A protein surface rich in carboxylates is awkward to bind. Aspartate and glutamate are comfortable in water, and a binder that covers them has to replace the interactions they give up. The site on this target, an MTH865 family protein from Halorubellus, mixed such acids with aromatic rings, prolines and exposed backbone. The binder was a 125-residue nanobody.

Target sequence: MPEDATKWSSVERDREAAERAVRQRLAVVLADVAFPVEDQLAVAAAVDAPHSQRVTVGDRRFTAMELAVRLEPYQDFPYESLDALVDDVVAGLREEELL

Starting nanobody: QVQLVESGGGSVQAGGSLRLSCAASGRTDGIKLMAWFRQAPGKERENVAVIRLKRGTAYYAESVKGRFTISRDNAKNTVYLQMNSLKPEDTAVYYCAALDRLTKYPERPEEYGYWGQGTQVTVSS

Modelled complex:
Amino acid sequence: MPEDATKWSSVERDREAAERAVRQRLAVVLADVAFPVEDQLAVAAAVDAPHSQRVTVGDRRFTAMELAVRLEPYQDFPYESLDALVDDVVAGLREEELL
Amino acid sequence: QVQLVESGGGSVQAGGSLRLSCAASGRTDGIKLMAWFRQAPGKERENVAVIRLKRGTAYYAESVKGRFTISRDNAKNTVYLQMNSLKPEDTAVYYCAALDRLTKYPERPEEYGYWGQGTQVTVSS
């Protein structure tokens, strides 16, 4: 096997692990959001301590508030479920090259 | 695979109106943005309007605000561009475009993955 193919597989596994960790953490951070949720303000109102709660994305840490601001262009409210909201968060992280 | 087909182009006198349609077919359930672009002879392709399909939120280029309206009919997988108070400088080929993700640069044509063939709009004095 070529070494480039093996390295590519390892990078993809690391990205998948980082995504799983983000999804697991967001399930905790967003646990109190009621669905359907109509806008970012409603999300922010349900998040405890948004300026101090942390989410690790790969090797970087963000507060919940920093992520909300950074990812605002990638949100498509309203959301009917947590999974729908988190899918767009993850898509935004990929677009920002953080995942 | 998504196919986009524009219709409604033509010739009109200044001050007149036209309504463009763009019908989407194929795997349309993942499309999040649709947009109109235009290209006049000797000019670069420029954004005219963008619509987010879910809520119907619209953005307009400054040169068309108040005269053009983008709308959508999700049941028909179709977007429209109502063009009122047309001016000779609106003369261009109008293109429909679609994107299966959100972007912070929805005005940039290189963001879009699907394009129609274009329809000519000609506005005479």

All structures and outcomes here were computed, with each mutation's effect inferred from a predicted complex and never measured. Residues are numbered sequentially along each chain, without an antibody numbering scheme.

In the starting model, the binder's CDR1 reached the target's Asp88 through Lys32. In CDR2, Arg52, Lys54 and Arg55 hydrogen-bonded to target backbone between Pro73 and Pro78, with Arg55 also reaching Glu38. In CDR3, Arg101 and Lys104 paired with the target's Glu95 and Glu96, while Leu102 lay against Tyr74, Gln75 and Asp76. Each design was built on, and compared with, the best one so far, called the parent.

## Design 1: asparagine at 32

All told, the K32N variant was predicted to bind the target more weakly. The binder's Lys32 had formed a salt bridge with the target's Asp88, and with asparagine there, no reliable pose emerged. A shorter, neutral side chain probably could not replace that charge pairing. The starting nanobody remained the parent.

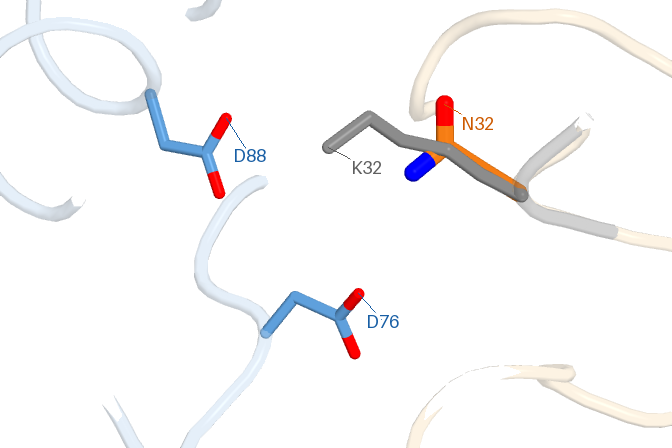
K32N laid onto the earlier pose near the target's Asp76 and Asp88, with the old side chain gray, the new one orange and target residues blue. Only one of the repeated predictions is pictured each time, with dashes for its possible hydrogen bonds; the discussion ignores those that don't recur across predictions.

## Design 2: lysine at 111

With E111K in CDR3, the binder's engagement with the target was expected to be enhanced. Glu111 had made no lasting contact, whereas Lys111 formed a salt bridge with the target's Glu95. Reversing the charge plausibly turned a liability near an acidic surface into an attraction.

Elsewhere in the binder, Lys32 packed against Asp76, Lys54 gained a salt bridge to it, and Thr103 hydrogen-bonded to Glu95, while Arg101 and Leu102 lost some packing. This design became the parent.

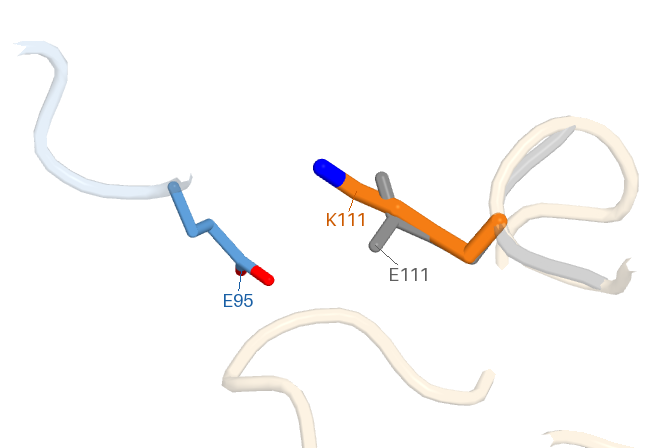
E111K beside the target's Glu95, with the old binder laid onto the new pose.

## Design 3: glutamate at 54

Introduced into CDR2, K54E compromised the predicted affinity. Lys54 had lain against the target's Asp76, paired with its charge, and hydrogen-bonded to the backbone of Asp76 and Pro78. With glutamate, the pose shifted and left the new carboxylate near the target's Asp88, where repulsion was likely. The binder's Arg52 picked up contacts with Tyr74, Asp76 and Asp88, but Lys32 lost its hold on both aspartates. The mutation was dropped.

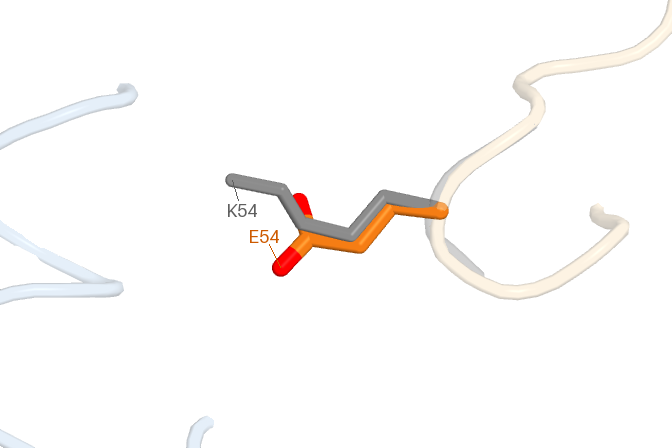
K54E with the old binder laid onto the new pose, and no target residue near enough to draw.

## Design 4: tyrosine at 104

The K104Y variant was predicted to bind far more weakly. In CDR3, Lys104 had packed against the target's Pro73 and Tyr74, formed a salt bridge with Glu96, and made a backbone hydrogen bond to Glu95. The tyrosine variant could not be placed with confidence. Either the missing charge or the bulky ring might have been responsible, and the parent stayed.

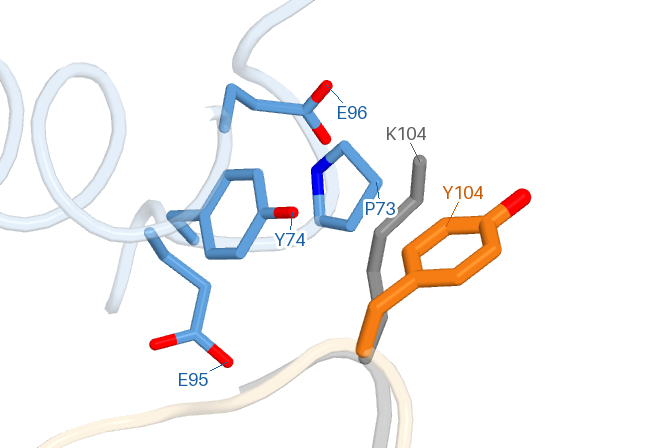
K104Y with the target's Pro73, Tyr74, Glu95 and Glu96.

## Design 5: leucine at 104

When the binder took on K104L, its modelled engagement was roughly preserved. Leucine kept the packing against the target's Pro73 and Tyr74 while giving up the bonds to Glu95 and Glu96. This suggested that lysine's hydrocarbon stem did much of the work, and that tyrosine's trouble had been its shape. With no clear gain, Lys104 was retained.

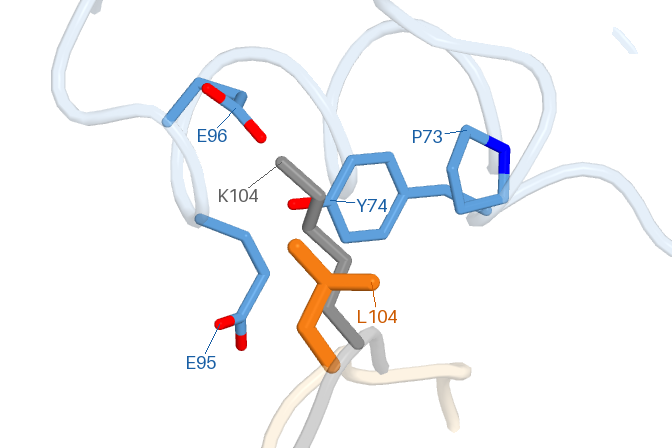
K104L with the target's Pro73, Tyr74, Glu95 and Glu96.

## Design 6: tryptophan at 55

R55W gave a computed affinity that was about the same as the parent's. In CDR2, Arg55 had hydrogen-bonded to the backbone of the target's Phe77. Tryptophan, which offers a broad ring and an NH donor, instead packed against Asp76 and Pro78 and bonded to their backbone. The binder's Arg52 gained a backbone bond to Gln75, but Lys32 and Lys54 lost contacts with Asp76. Gains and losses seemed to cancel, and the parent was kept.

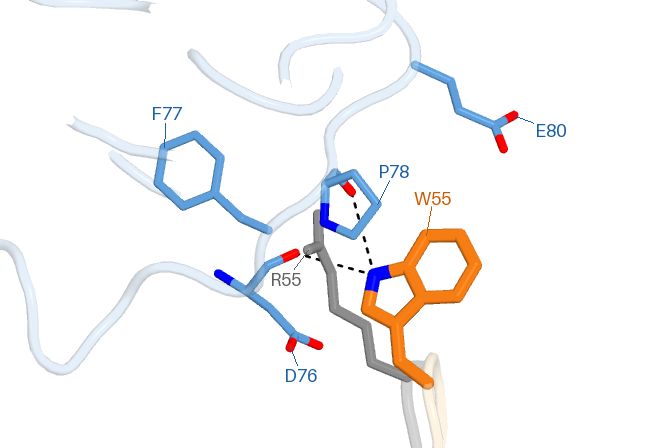
R55W near the target's Asp76, Phe77, Pro78 and Glu80, with the old binder laid onto the new pose.

## Design 7: leucine at 54

The K54L variant was expected to bind much more weakly, and it yielded no dependable pose. Leucine's side chain could supply neither lysine's salt bridge to the target's Asp76 nor its hydrogen bonds to the backbone of Asp76 and Pro78. Together with K54E, this suggested that the position needed a positive hydrogen-bond donor. Lys54 stayed.

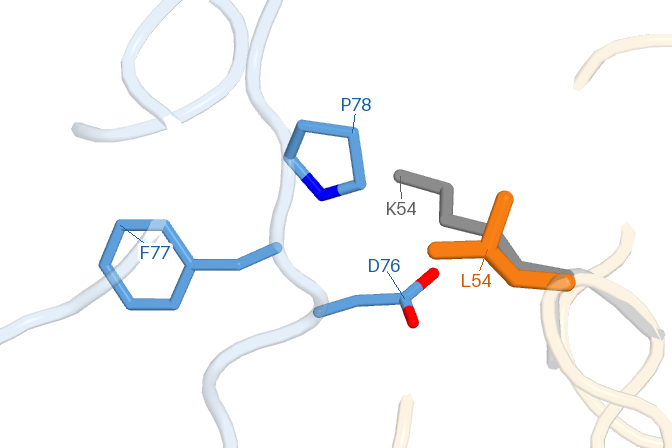
K54L laid onto the earlier pose beside the target's Asp76, Phe77 and Pro78.

## Design 8: phenylalanine at 55, arginine at 104

With R55F/K104R, the binder's engagement was predicted to be impaired. Phe55 packed against the target's Phe77 in place of arginine's backbone hydrogen bond. Arg104 kept the contacts with Pro73, Tyr74 and Glu96, lost the bond to Glu95, and reached the backbone of the target's Arg70. Neither mutation was tested alone, so the loss could not be assigned, and both were discarded.

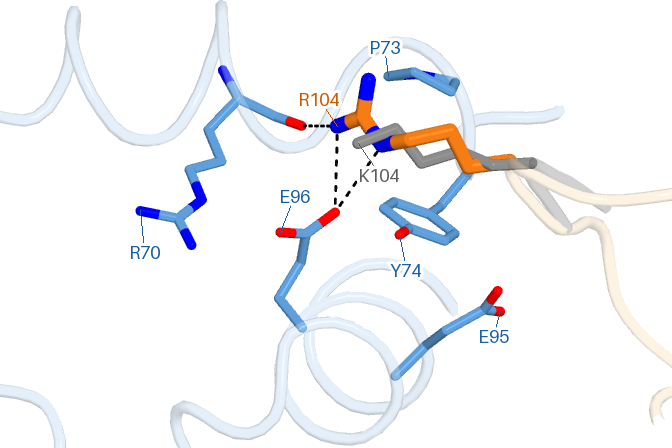
K104R with the target's Arg70, Pro73, Tyr74, Glu95 and Glu96.

## Design 9: aspartate at 102, valine at 103

Introduced together into CDR3, L102D/T103V severely compromised the predicted affinity, leaving no credible pose. Leu102 had packed against the target's Tyr74 and Asp76, and Thr103 had hydrogen-bonded to Glu95. An aspartate beside Asp76 would probably be repelled, and valine lacks threonine's hydroxyl, but the pair did not separate these effects. Neither was carried forward.

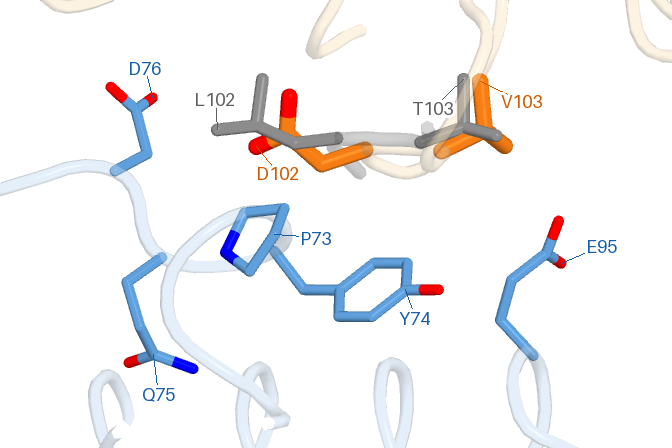
L102D/T103V with the target's Pro73, Tyr74, Gln75, Asp76 and Glu95.

## Design 10: valine at 102

Overall, the L102V variant was predicted to bind much as the parent did. Valine still packed against the target's Tyr74 and Asp76 and also met Gln75, while the binder's Arg55 gained a hydrogen bond to the backbone of Glu38. A smaller nonpolar side chain apparently served as well, and the parent was unchanged.

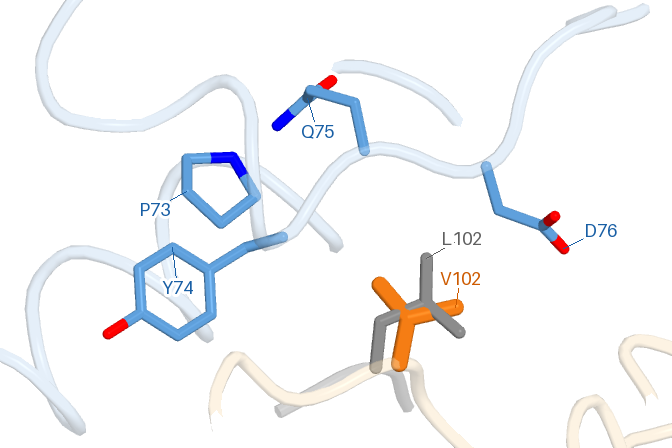
L102V with the target's Pro73, Tyr74, Gln75 and Asp76.

## Design 11: methionine at 102, isoleucine at 103

Once the binder took on L102M/T103I, its modelled engagement was enhanced. Met102 covered the target's Tyr74 and Asp76 as leucine had. Ile103 gave up the hydrogen bond to Glu95 and only grazed Pro73, Tyr74 and Glu95. Elsewhere, the binder's Arg55 gained a salt bridge and a backbone hydrogen bond with Glu38, while Lys32 lost its packing on Asp76 and Lys104 its bridge to Glu96.

The local contacts did not clearly explain the gain, and neither mutation could be credited alone. Both entered the new parent.

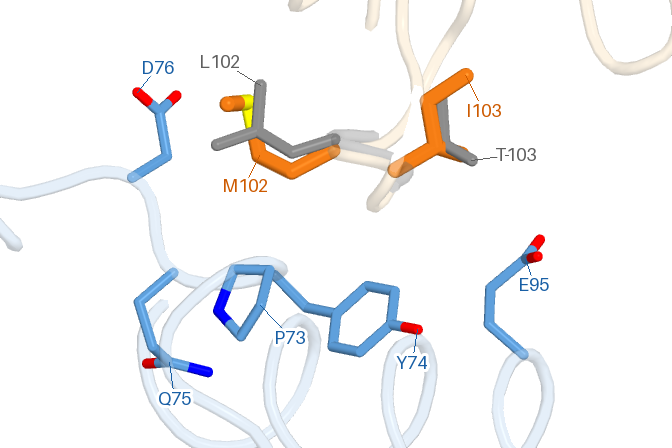
L102M/T103I with the target's Pro73, Tyr74, Gln75, Asp76 and Glu95.

## Design 12: tryptophan at 104

K104W gave a computed affinity far below the parent's. Like lysine, tryptophan packed against the target's Pro73 and Tyr74, and it even added hydrogen bonds to Tyr74 and Glu96, so the contacts did not account for the drop. Alongside the tyrosine and leucine results, it suggested that large rings fitted poorly here. Lys104 remained.

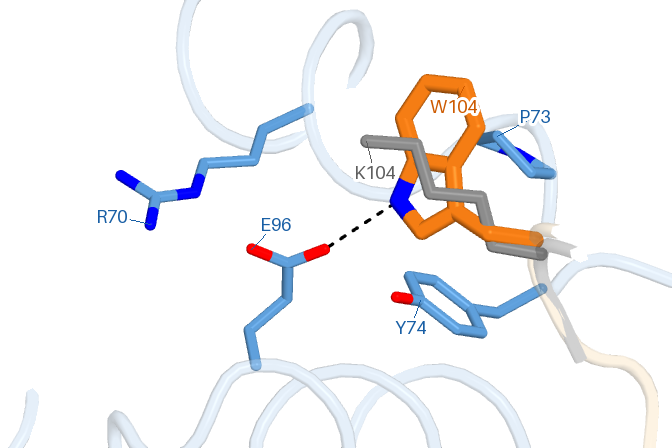
K104W with the target's Arg70, Pro73, Tyr74 and Glu96.

## Design 13: tyrosine at 32

The K32Y variant was predicted to bind the target far more weakly. Lys32 had formed salt bridges with both Asp76 and Asp88, whereas tyrosine only hydrogen-bonded to Asp88. The binder's Arg52 gained packing on Asp76, but Lys54 lost contacts with Asp76 and Pro78. A neutral donor seemed a poor substitute for a cation between these acids, and the mutation was set aside.

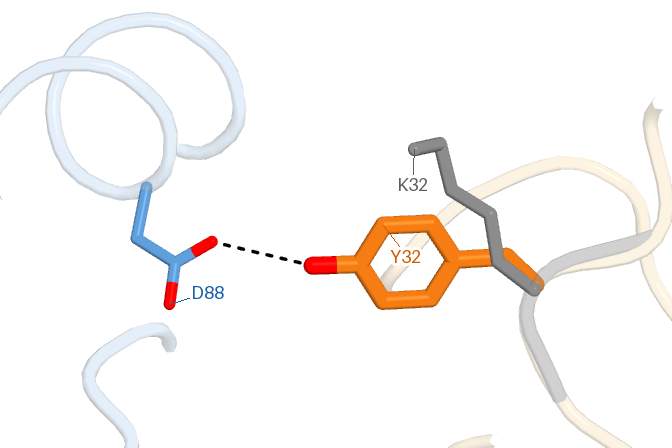
K32Y beside the target's Asp88, with the old binder laid onto the new pose.

## Design 14: tyrosine at 55

With R55Y, engagement was expected to be strongly impaired. In this parent, Arg55 paired with the target's Glu38, hydrogen-bonded to the backbone of Glu38 and Phe77, and packed against Pro78. Tyrosine kept only the packing. The lost polar contacts may have mattered, although tryptophan had found replacements in an earlier parent. Arg55 was retained.

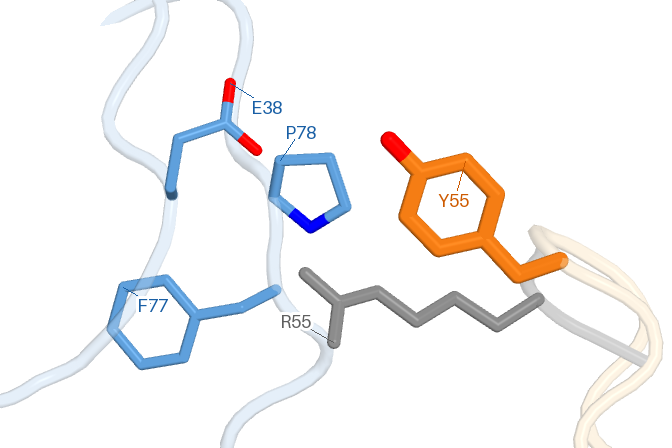
R55Y with the target's Glu38, Phe77 and Pro78.

## Design 15: arginine at 32

Introduced into CDR1, K32R improved the predicted affinity. Arginine made the same salt bridges as lysine, to the target's Asp76 and Asp88. Its longer reach and broad guanidinium group may have spanned the carboxylates more comfortably. The binder's Arg55 also traded its backbone bond to Phe77 for packing against that residue. This design became the parent.

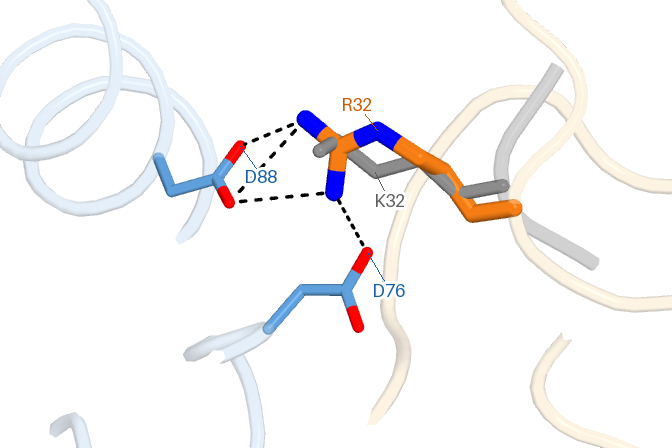
K32R with the target's Asp76 and Asp88.

## Design 16: lysine at 55, valine at 103

The R55K/I103V variant was predicted to bind about as well as the parent. Lys55 kept only the packing against the target's Pro78, losing arginine's contacts with Glu38 and Phe77. Val103 brushed Pro73, Tyr74 and Glu95 as lightly as isoleucine had. Unless the mutations offset each other, the Glu38 bridge was dispensable, so its loss alone would not explain R55Y. The parent stayed.

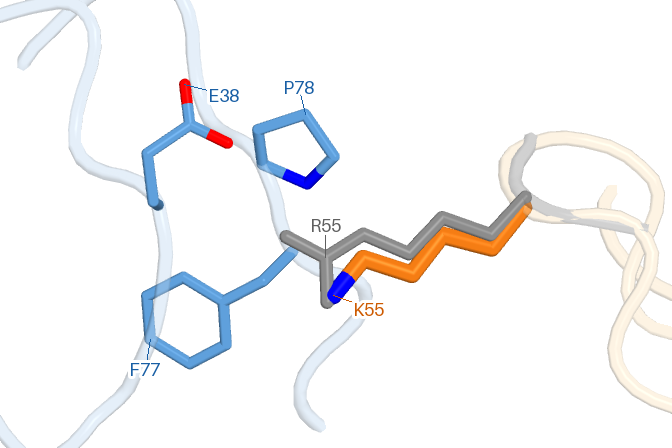
R55K with the target's Glu38, Phe77 and Pro78.

## Design 17: isoleucine at 32

When the binder took on R32I, its modelled engagement fell sharply. Arginine's bridges to the target's Asp76 and Asp88 vanished, and isoleucine made no persistent contact. The binder's Lys54 also lost its packing on Pro78, and Arg55 let go of Glu38, suggesting that a cation at 32 helped seat CDR2 as well. Arg32 was kept.

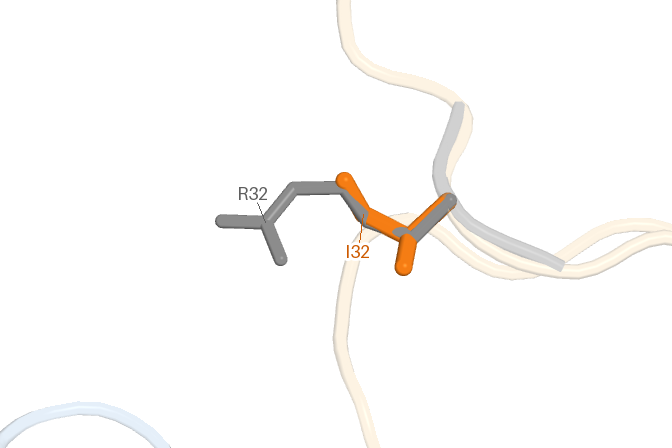
R32I with the old binder laid onto the new pose, and no target residue near enough to draw.

## Design 18: arginine at 54

K54R left the predicted affinity essentially conserved. Arginine kept lysine's hydrogen bonds to the backbone of the target's Asp76 and Pro78, along with the packing on Asp76. It exchanged packing on Pro78 for a salt bridge with Asp76. Either cation apparently suited the position, and the parent was not replaced.

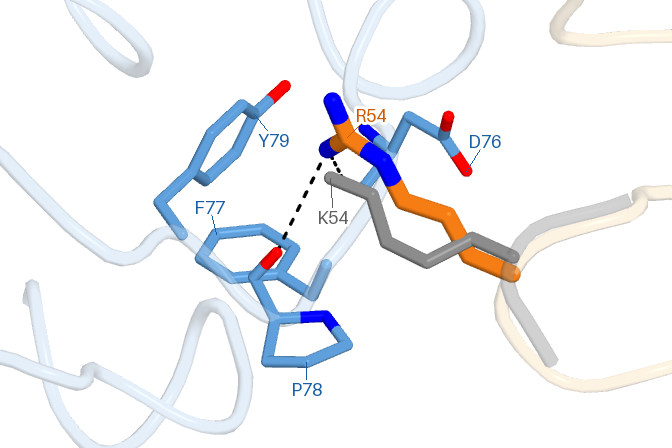
K54R with the target's Asp76, Phe77, Pro78 and Tyr79.

## What this target wants from a binder

The best nanobody was design 15, carrying K32R/L102M/T103I/E111K. It was predicted to bind far better than the starting one, although its modelled interface was only moderately confident.

Final nanobody: QVQLVESGGGSVQAGGSLRLSCAASGRTDGIRLMAWFRQAPGKERENVAVIRLKRGTAYYAESVKGRFTISRDNAKNTVYLQMNSLKPEDTAVYYCAALDRMIKYPERPEKYGYWGQGTQVTVSS

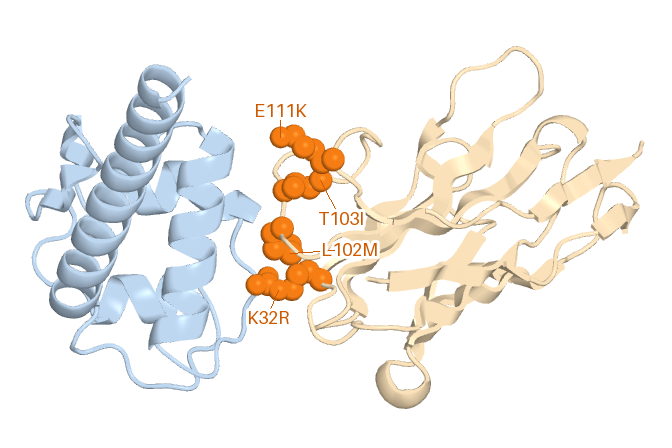
The final complex, with the target pale blue, the binder pale orange and side chains that differ from the start as orange spheres.

Above all, the predictions favored well-placed positive charge. Binder position 32 needed a cation, preferably arginine, between the target's Asp76 and Asp88. Position 54 needed lysine or arginine to donate hydrogen bonds to the backbone of Asp76 and Pro78. Lysine at 111 was preferred to glutamate, joining Arg101, which was never varied, at the target's Glu95.

Around the target's Pro73 and Tyr74, the predictions favored aliphatic packing: methionine, leucine or valine at binder position 102, and lysine or leucine at 104. Position 103 made little contact in the final model, and its isoleucine was favored only as a pair with Met102. Position 55 was less clear-cut, with arginine retained, tryptophan tolerated in an earlier parent, and lysine tolerated alongside Val103.

The choices to avoid, on these predictions, were neutral residues at 32, glutamate or leucine at 54, tyrosine at 55, large aromatic rings at 104, and probably aspartate at 102.